The starting design is a 121-residue nanobody (VHH) directed against a PqqD family protein from Cyanophyceae. All structures and binding changes described here are computed from predicted interfaces, not measured.

Target sequence: MLNSSHIKPQILPDHAVALVPHILMQDVADETALLNLQTEKYFSQNAIATEMLSVLTESDSIAAAYDLLLERYEVTPERLKQDLLSFIEQLLKAELIELQMRT

Starting design: EVQLVESGGGVVQPGGSLRLSCAASGFTLSEYKTYWYRQAAGIERELIARINRDGTTYYVDSVKGRFTISRDNSENTMYLQMNSLRAEDTGLYYCAKAEPGPFGLFGEIIWGQGTLVTVSS

Folding the sequences together gives this model.
Amino acid sequence: MLNSSHIKPQILPDHAVALVPHILMQDVADETALLNLQTEKYFSQNAIATEMLSVLTESDSIAAAYDLLLERYEVTPERLKQDLLSFIEQLLKAELIELQMRT
Amino acid sequence: EVQLVESGGGVVQPGGSLRLSCAASGFTLSEYKTYWYRQAAGIERELIARINRDGTTYYVDSVKGRFTISRDNSENTMYLQMNSLRAEDTGLYYCAKAEPGPFGLFGEIIWGQGTLVTVSS
């Protein structure tokens, strides 16, 4: 699914997503606050982002997470692909996740 | 430039009250969710209260019923009224906002410098 002109050099559909070590989370009603203890930076996530991160980290791959999210939300495949890739890029920039490569 | 400046901290006896202020500049408070966090010595900051764009509020259980978050849009200032203060409320109090991320999903928290509240007998 992610092997078209939308593939970014650093994000592949067979990648798995893991939280970096030492993330603390606090649920606050419909949001989650995250703290990276190593960078000492704090972040907030809304309910949709909280579920997207959970699905990403619990799935075997980004492609598997995409398929699950497409079933759960009323969204076009193209829009979900764009939103998911953008989300992953932001999580990487925030140093909240790491990608696991497979050859 | 986005800035948040807290004031109103001080020393107070248990059972007392304090009102904290957060003056914002470089953005309009009412256009964002904004927060109060606190930090006791030796631990990470914890969220204690939130005011949404529409003015609805959320509180963690440990402060619910004792603390009230509010905002004055004409002064671009957020407040935290703290009543029935306890020793465990001692700490640095920060006001905060999240930077808007793509699609409104998540963002980094932007902080003020903090104001110290000490509750001691």
């Amino acid at each position: 699914m992610l092997n078209s002109s939308h593939i970014k050099p650093q994000i592949l559909p067979d990648h798995a997503v893991a939280l970096v070590p030492h993330i603390l989370m606090q649920d606050v009603a419909d949001e989650t606050a995250l703290l990276n203890l190593q960078t000492e930076k704090y972040f907030s996530q809304n309910a949709i982002a909280t579920e997207m991160l959970s699905v990403l980290t619990e799935s075997d791959s980004i492609a598997a997470a995409y398929d699950l999210l497409l079933e759960r939300y009323e969204v076009t495949p193209e829009r979900l692909k764009q939103d998911l890739l953008s989300f992953i890029e932001q999580l990487l920039k925030a140093e909240l996740i790491e990608l696991q490569m497979r050859t | 430039e986005v800035q948040l400046v807290e004031s109103g901290g001080g020393v107070v006896q248990p059972g007392g009250s304090l009102r904290l202020s957060c003056a914002a500049s470089g953005f309009t408070l009412s256009e964002y969710k904004t927060y109060w966090y606190r930090q006791a010595a030796g631990i990470e900051r914890e969220l204690i209260a939130r005011i949404n764009r529409d003015g609805t509020t959320y509180y963690v259980d440990s402060v619910k019923g004792r603390f009230t978050i509010s905002r004055d849009n004409s002064e671009n200032t957020m407040y935290l009224q703290m009543n029935s203060l306890r020793a465990e409320d001692t700490g640095l109090y920060y006001c905060a906002k999240a930077e808007p991320g793509p699609f409104g999903l998540f963002g980094e928290i932007i902080w003020g410098q903090g104001t110290l509240v000490t509750v001691s007998s």

Numbering is sequential along each chain and follows no antibody scheme. The binder's CDR3 runs along a target strand and the adjoining loop, where Ile109, Gly107 and Leu105 form backbone hydrogen bonds with target Tyr42, Ser44 and Asn46, respectively. Binder Phe106 lies between that strand and the helix carrying target Phe87 and Leu91. At a second, acidic patch, binder Lys33, Tyr35 and Arg50 converge on target Glu31. Each trial mutates the incumbent, the best design so far, and is compared with it.

In trial 1, introducing p.Tyr35Arg and p.Tyr58Phe compromises predicted affinity. Binder Tyr35 normally hydrogen-bonds to target Glu31, and Tyr58 rests against target Val28 and Ala29. Arginine could in principle pair with the glutamate, but the variant cannot be placed reliably, and neither mutation can be singled out.

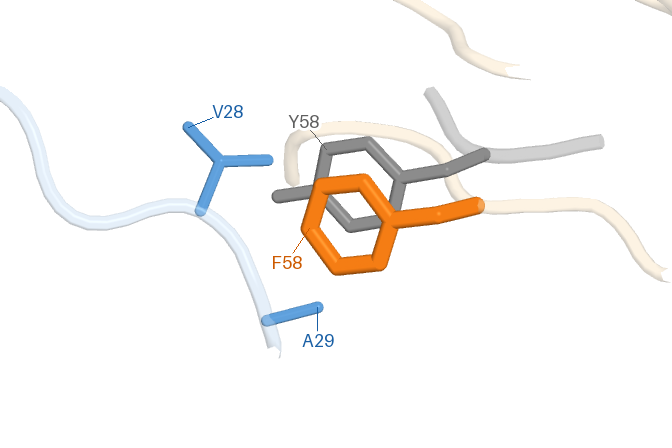
The p.Tyr58Phe site beside target Val28 and Ala29, with the old side chain gray, the new one orange and target residues blue. In every panel, a dashed line is a polar contact in that particular model; the text counts only contacts that most of the models share.

For the p.Pro102Arg and p.Glu108Trp variant of trial 2, binding probably deteriorates. The incumbent's Pro102 contacts target Gln90, while its Glu108 lies against target Lys41 and Phe43. Both replacements add bulk and make CDR3 more positive, and no dependable binding arrangement emerges.

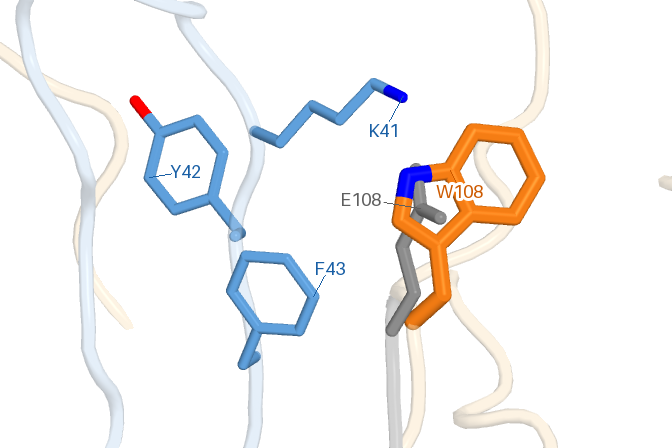
The p.Glu108Trp site near target Lys41, Tyr42 and Phe43, with the variant superposed on the incumbent's pose.

Were the binder to take on p.Tyr35Phe and p.Glu108Asp, as in trial 3, the predicted result would be a large loss of binding. Phenylalanine lacks the hydroxyl that bonds to target Glu31, and aspartate has less reach toward target Lys41 and Phe43. Either could matter, but the variant's own contacts are uncertain.

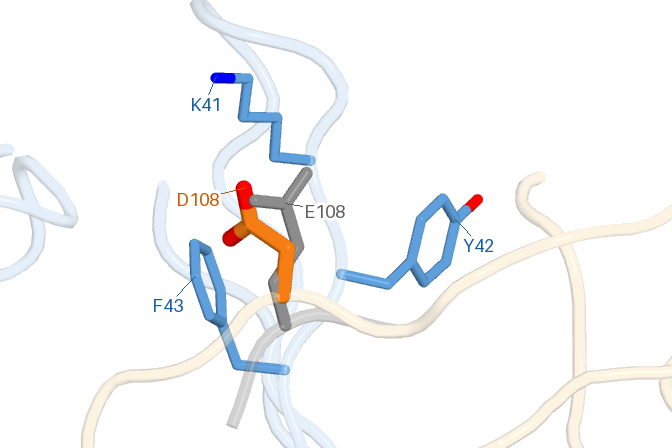
The p.Glu108Asp site near target Lys41, Tyr42 and Phe43, overlaid on the incumbent's pose.

In trial 4, p.Glu108Trp alone makes the binder bind worse in the model. Its position on the target is unresolved, but tryptophan is evidently unfavorable even with Pro102 intact. A flexible acid plausibly suits the neighborhood of target Lys41 better than a bulky neutral ring.

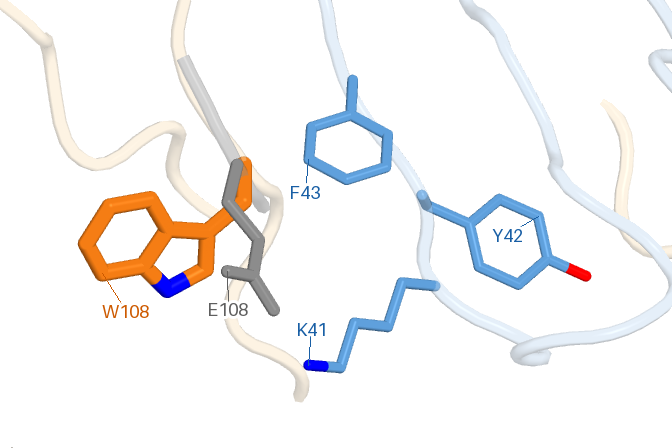
Close-up of p.Glu108Trp with target Lys41, Tyr42 and Phe43.

With p.Gly104Ser and p.Gly107Leu in trial 5, the binder is expected to bind less tightly. The original glycines bond through their backbones to target Asn46 and Ser44, respectively. Added side chains may obstruct this close approach or restrict the loop's shape, although no trustworthy complex is available to show it.

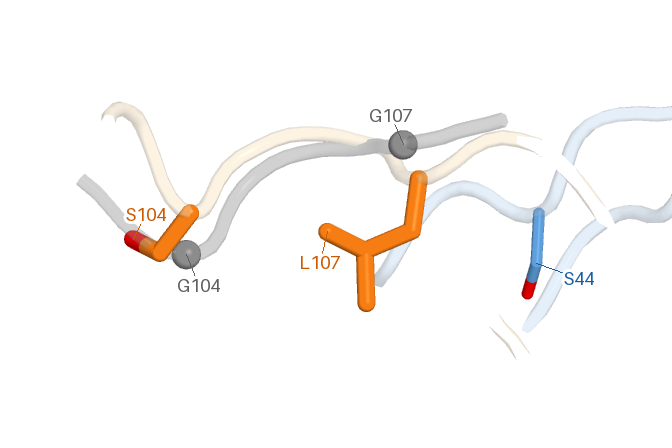
Close-up of p.Gly107Leu and p.Gly104Ser with target Ser44.

Introduced together in trial 6, p.Lys33Val and p.Leu105Tyr give an improved predicted affinity. Valine gives up the lysine's salt bridge to target Glu31 and only grazes that residue. Tyrosine keeps the backbone bond to target Asn46 but lacks the leucine's packing against target Ile48, Ala49 and Phe87. These contacts do not explain the gain. Both mutations are carried forward in the new incumbent.

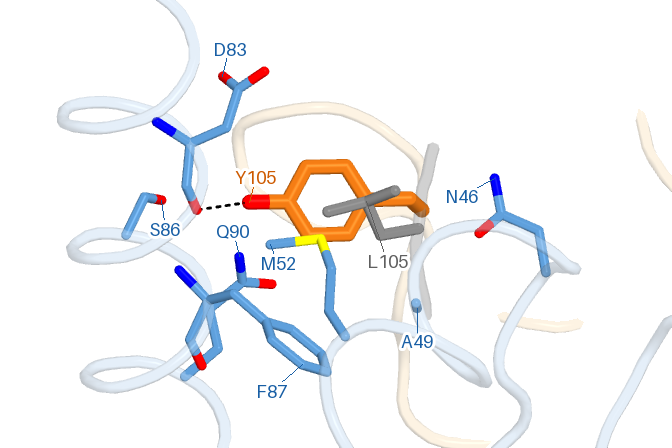
The p.Leu105Tyr site with target residues including Asn46, Ala49 and Phe87.

For trial 7's p.Gly107Thr and p.Glu108Gln variant, predicted binding deteriorates sharply. Threonine adds a branched side chain where the backbone pairs with target Ser44, and glutamine removes the charge beside target Lys41. Either could disturb the strand pairing, though the resulting geometry is unclear.

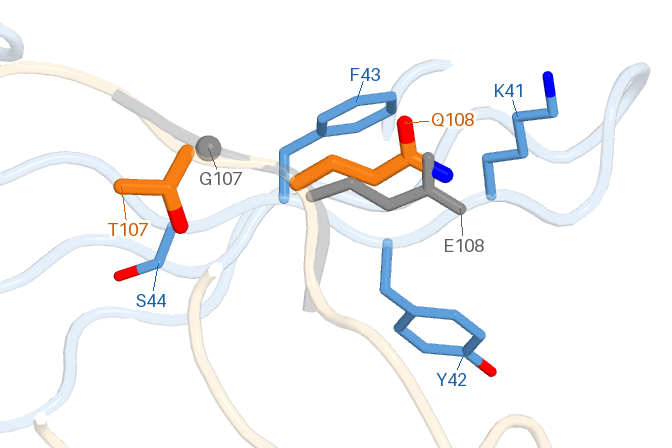
Close-up of p.Glu108Gln and p.Gly107Thr along target Lys41 to Ser44.

Were the binder to adopt p.Ile109Glu, as in trial 8, a large loss of binding would be expected. The incumbent's Ile109 lies against target Tyr42, Phe43 and Ser44, whereas the variant finds no convincing fit. The likely cost is that of pressing a carboxylate onto a largely aromatic surface.

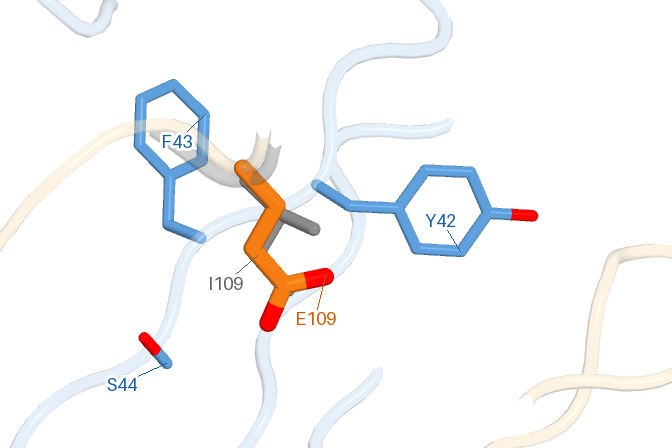
The p.Ile109Glu site with target Tyr42, Phe43 and Ser44.

In trial 9, p.Arg50Val and p.Gly101Ala are predicted to make the binder bind worse. Arg50 forms salt bridges with target Asp30 and Glu31 and a hydrogen bond to the backbone of target Val28, while valine offers only nonpolar contact with Val28. Alanine loses the glycine's marginal contact with target Gln90. The lost polar bonds may contribute, but the two effects are not separated.

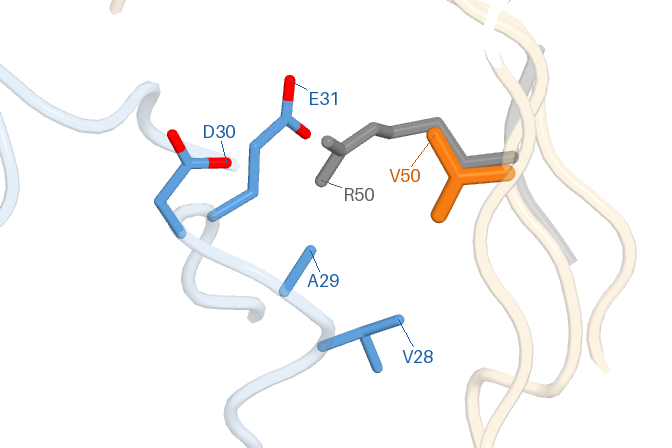
Close-up of p.Arg50Val with target Val28 to Glu31.

With p.Phe103Ile and p.Gly107Gln in trial 10, the binder is expected to bind much less tightly. The incumbent's Phe103 only brushes target Asp83, while Gly107 pairs with target Ser44; the variant has no reliable placement. Every replacement of Gly107 has accompanied a loss, suggesting little room there, although none is tested alone.

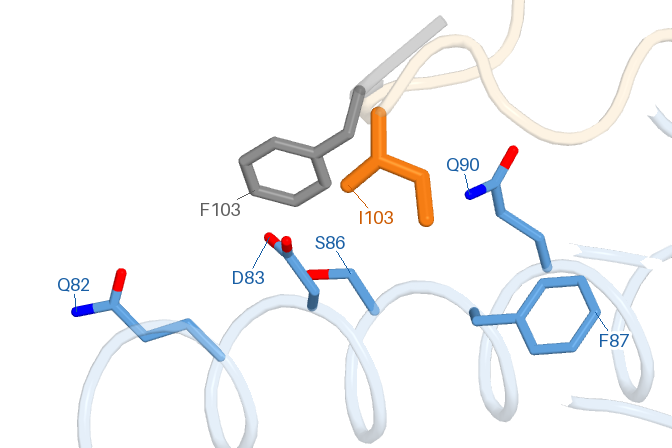
The p.Phe103Ile site with target Gln82, Asp83, Ser86, Phe87 and Gln90.

Introduced in trial 11, p.Arg50Lys and p.Pro102Asn give a reduced computed affinity. Lysine preserves the salt bridges to target Asp30 and Glu31 but not the bond to target Val28. Asparagine loses the proline's contact with target Gln90 and may loosen the loop. Retaining the charge at position 50 is therefore insufficient in this pairing.

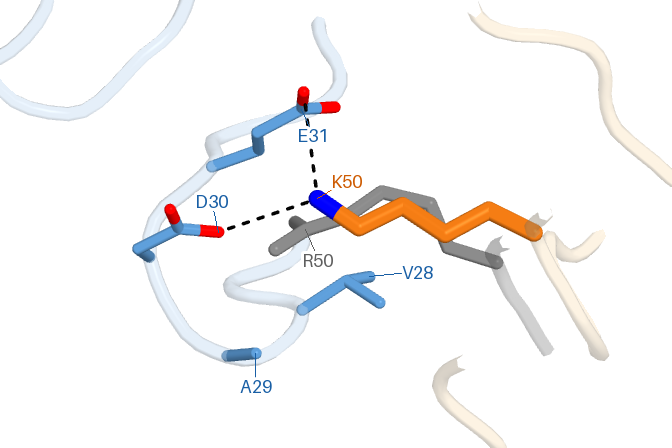
Close-up of p.Arg50Lys with target Val28 to Glu31.

For the p.Phe103Gly and p.Tyr105Pro variant of trial 12, predicted binding persists about unchanged. Glycine forfeits only a glancing contact with target Asp83, and proline maintains the backbone bond to target Asn46. Neither aromatic ring appears essential in this background, and the incumbent stays.

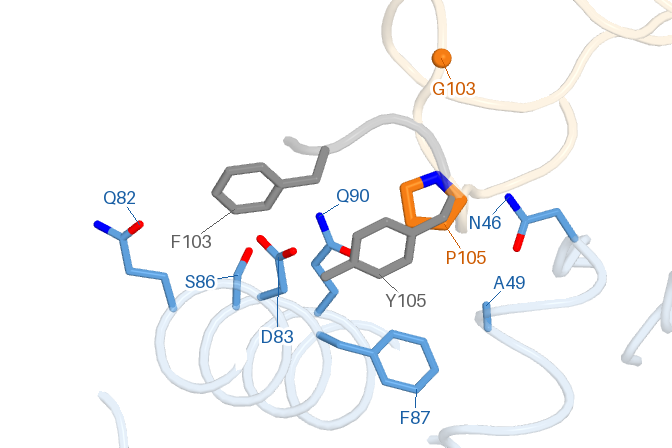
Close-up of p.Tyr105Pro and p.Phe103Gly with target residues including Asn46, Asp83 and Phe87.

Were the binder to carry p.Arg50Asn and p.Tyr105Phe, as in trial 13, the modelled result would be a large loss of binding. Short, neutral asparagine cannot form the arginine's salt bridges to target Asp30 and Glu31. Phenylalanine removes only a hydroxyl, which the backbone bond to target Asn46 does not involve. Without a credible complex, the cause remains open.

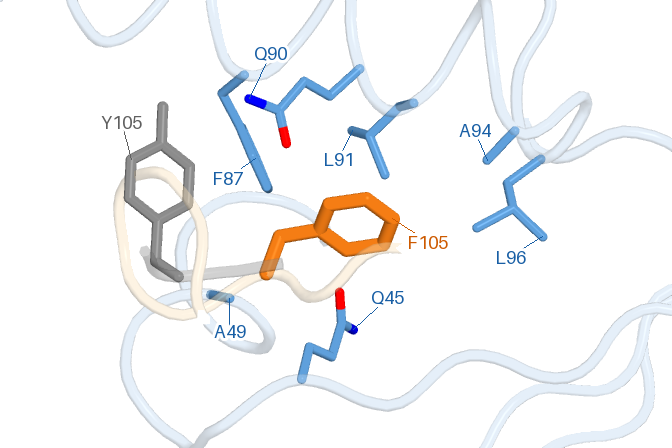
The p.Tyr105Phe site with target residues including Gln45, Ala49, Phe87 and Leu91.

In trial 14, p.Glu108Phe is predicted to make the binder bind far worse. The glutamate's contacts with target Lys41 and Phe43 give way to an ill-defined interface. Together with trial 4, this argues against large aromatic residues here, despite the nearby target phenylalanine.

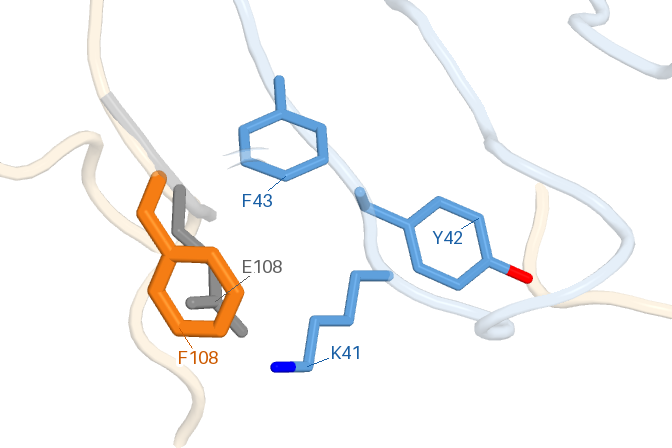
Close-up of p.Glu108Phe with target Lys41, Tyr42 and Phe43.

With p.Tyr35Met and p.Arg50Phe in trial 15, the binder is expected to bind much less tightly. Polar partners of target Glu31 are exchanged for hydrophobic side chains. This may leave the acidic patch covered without compensating bonds, though the variant's orientation is uncertain.

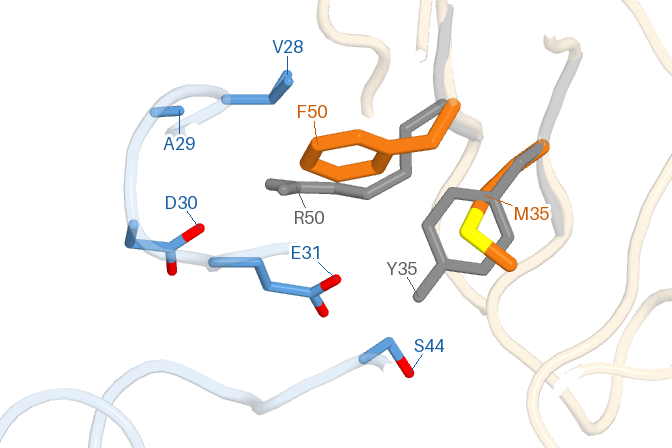
The p.Arg50Phe and p.Tyr35Met sites with target Val28 to Glu31 and Ser44, superposed on the incumbent's pose.

Introduced alone in trial 16, p.Ala98Phe gives a greatly improved predicted affinity. Alanine scarcely reaches target Ser44, whereas the phenyl ring rests against it. Elsewhere, binder Tyr35 gains packing against target Glu31, and binder Phe103 gains contact with target Phe87 and a backbone hydrogen bond to target Ser86. The ring probably fills a gap and helps seat CDR3. This variant becomes the incumbent.

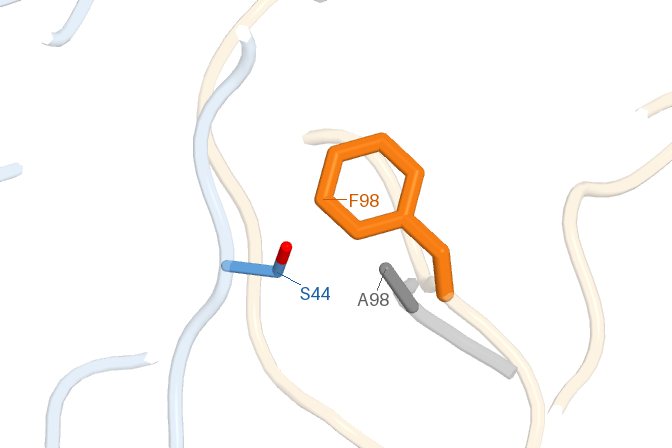
Close-up of p.Ala98Phe with target Ser44.

For trial 17's p.Tyr58Phe and p.Tyr105Asp variant, modelled binding deteriorates sharply. Phe58 preserves the contacts with target Val28 and Ala29. Tyr105 now lies against target Asn46 and Ile48 in the incumbent; aspartate adds a hydrogen bond to the former but loses the latter. Binder Phe103 also loses its bond to target Ser86, and binder Glu44 its contact with target Leu37.

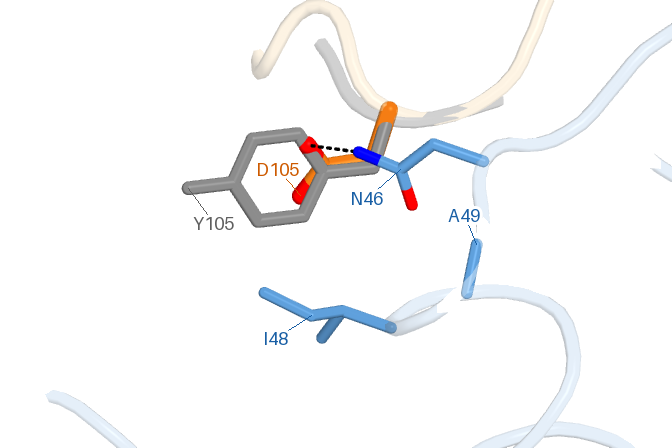
The p.Tyr105Asp site with target Asn46, Ile48 and Ala49.

Were the binder to take on p.Glu99Asn and p.Tyr105Asp, as in trial 18, a large loss would again be predicted. Position 99 has no persistent target contact before or after, and the contact with target Ile48 and the bond to target Ser86 again disappear. As the shared mutation, Asp105 is the likelier cause in both trials, perhaps because its charge suits this nonpolar surface poorly.

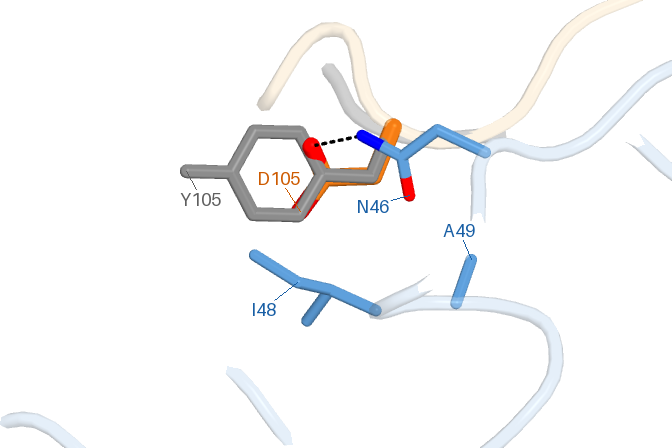
Close-up of p.Tyr105Asp beside target Asn46, Ile48 and Ala49.

In trial 19, p.Arg50Gln and p.Ile109Leu make the binder bind better in the model. Glutamine replaces the arginine's salt bridges and its bond to target Val28 with a hydrogen bond to target Glu31, from which binder Tyr35 disengages. Leucine keeps the backbone bond to target Tyr42 and the packing against target Tyr42 and Phe43. The contacts do not account for the gain, but the salt bridges are evidently dispensable here. Both mutations are retained.

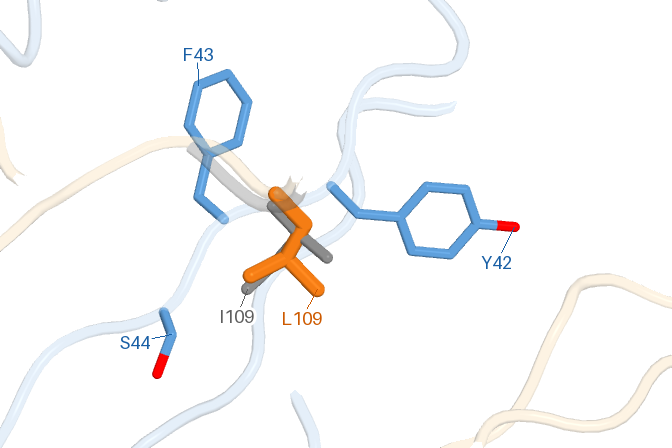
Close-up of p.Ile109Leu with target Tyr42, Phe43 and Ser44.

The best design overall carries p.Lys33Val, p.Arg50Gln, p.Ala98Phe, p.Leu105Tyr and p.Ile109Leu. Its interface is confidently modelled, and its predicted binding is far better than that of the start.

Final design: EVQLVESGGGVVQPGGSLRLSCAASGFTLSEYVTYWYRQAAGIERELIAQINRDGTTYYVDSVKGRFTISRDNSENTMYLQMNSLRAEDTGLYYCAKFEPGPFGYFGELIWGQGTLVTVSS

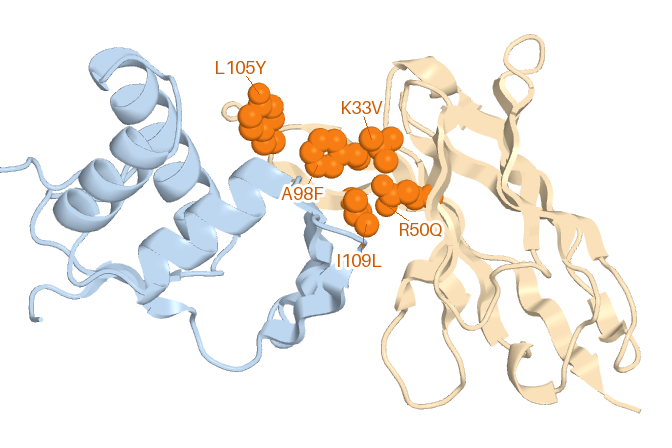
The whole final complex, with the target pale blue, the binder pale orange and side chains that differ from the start as orange spheres.

Against this target, the predictions favor a CDR3 that pairs its backbone with target Tyr42, Ser44 and Asn46, using glycine at binder position 107, glutamate at 108 and an aliphatic residue at 109. Aromatic side chains surround this pairing. Binder Phe98, the only gain isolated to one mutation, covers target Ser44. Phe103 meets target Ala49, Met52 and Phe87, Tyr105 meets target Ile48, and Phe106, never varied, sits among target Phe43, Phe87, Leu91 and Leu96. Outside CDR3, neutral hydrogen-bonding groups suffice, with Gln50 bonding to target Glu31 and Tyr35 to target Ser44, while framework Tyr37, Arg45 and Trp111 gather around target Tyr42.

The predictions disfavor large aromatics at binder position 108 and an acid at 109 or, probably, 105. On the weaker evidence of paired mutations, they also disfavor adding a side chain at 107, replacing Tyr35 or Pro102, and placing a hydrophobic residue at 50.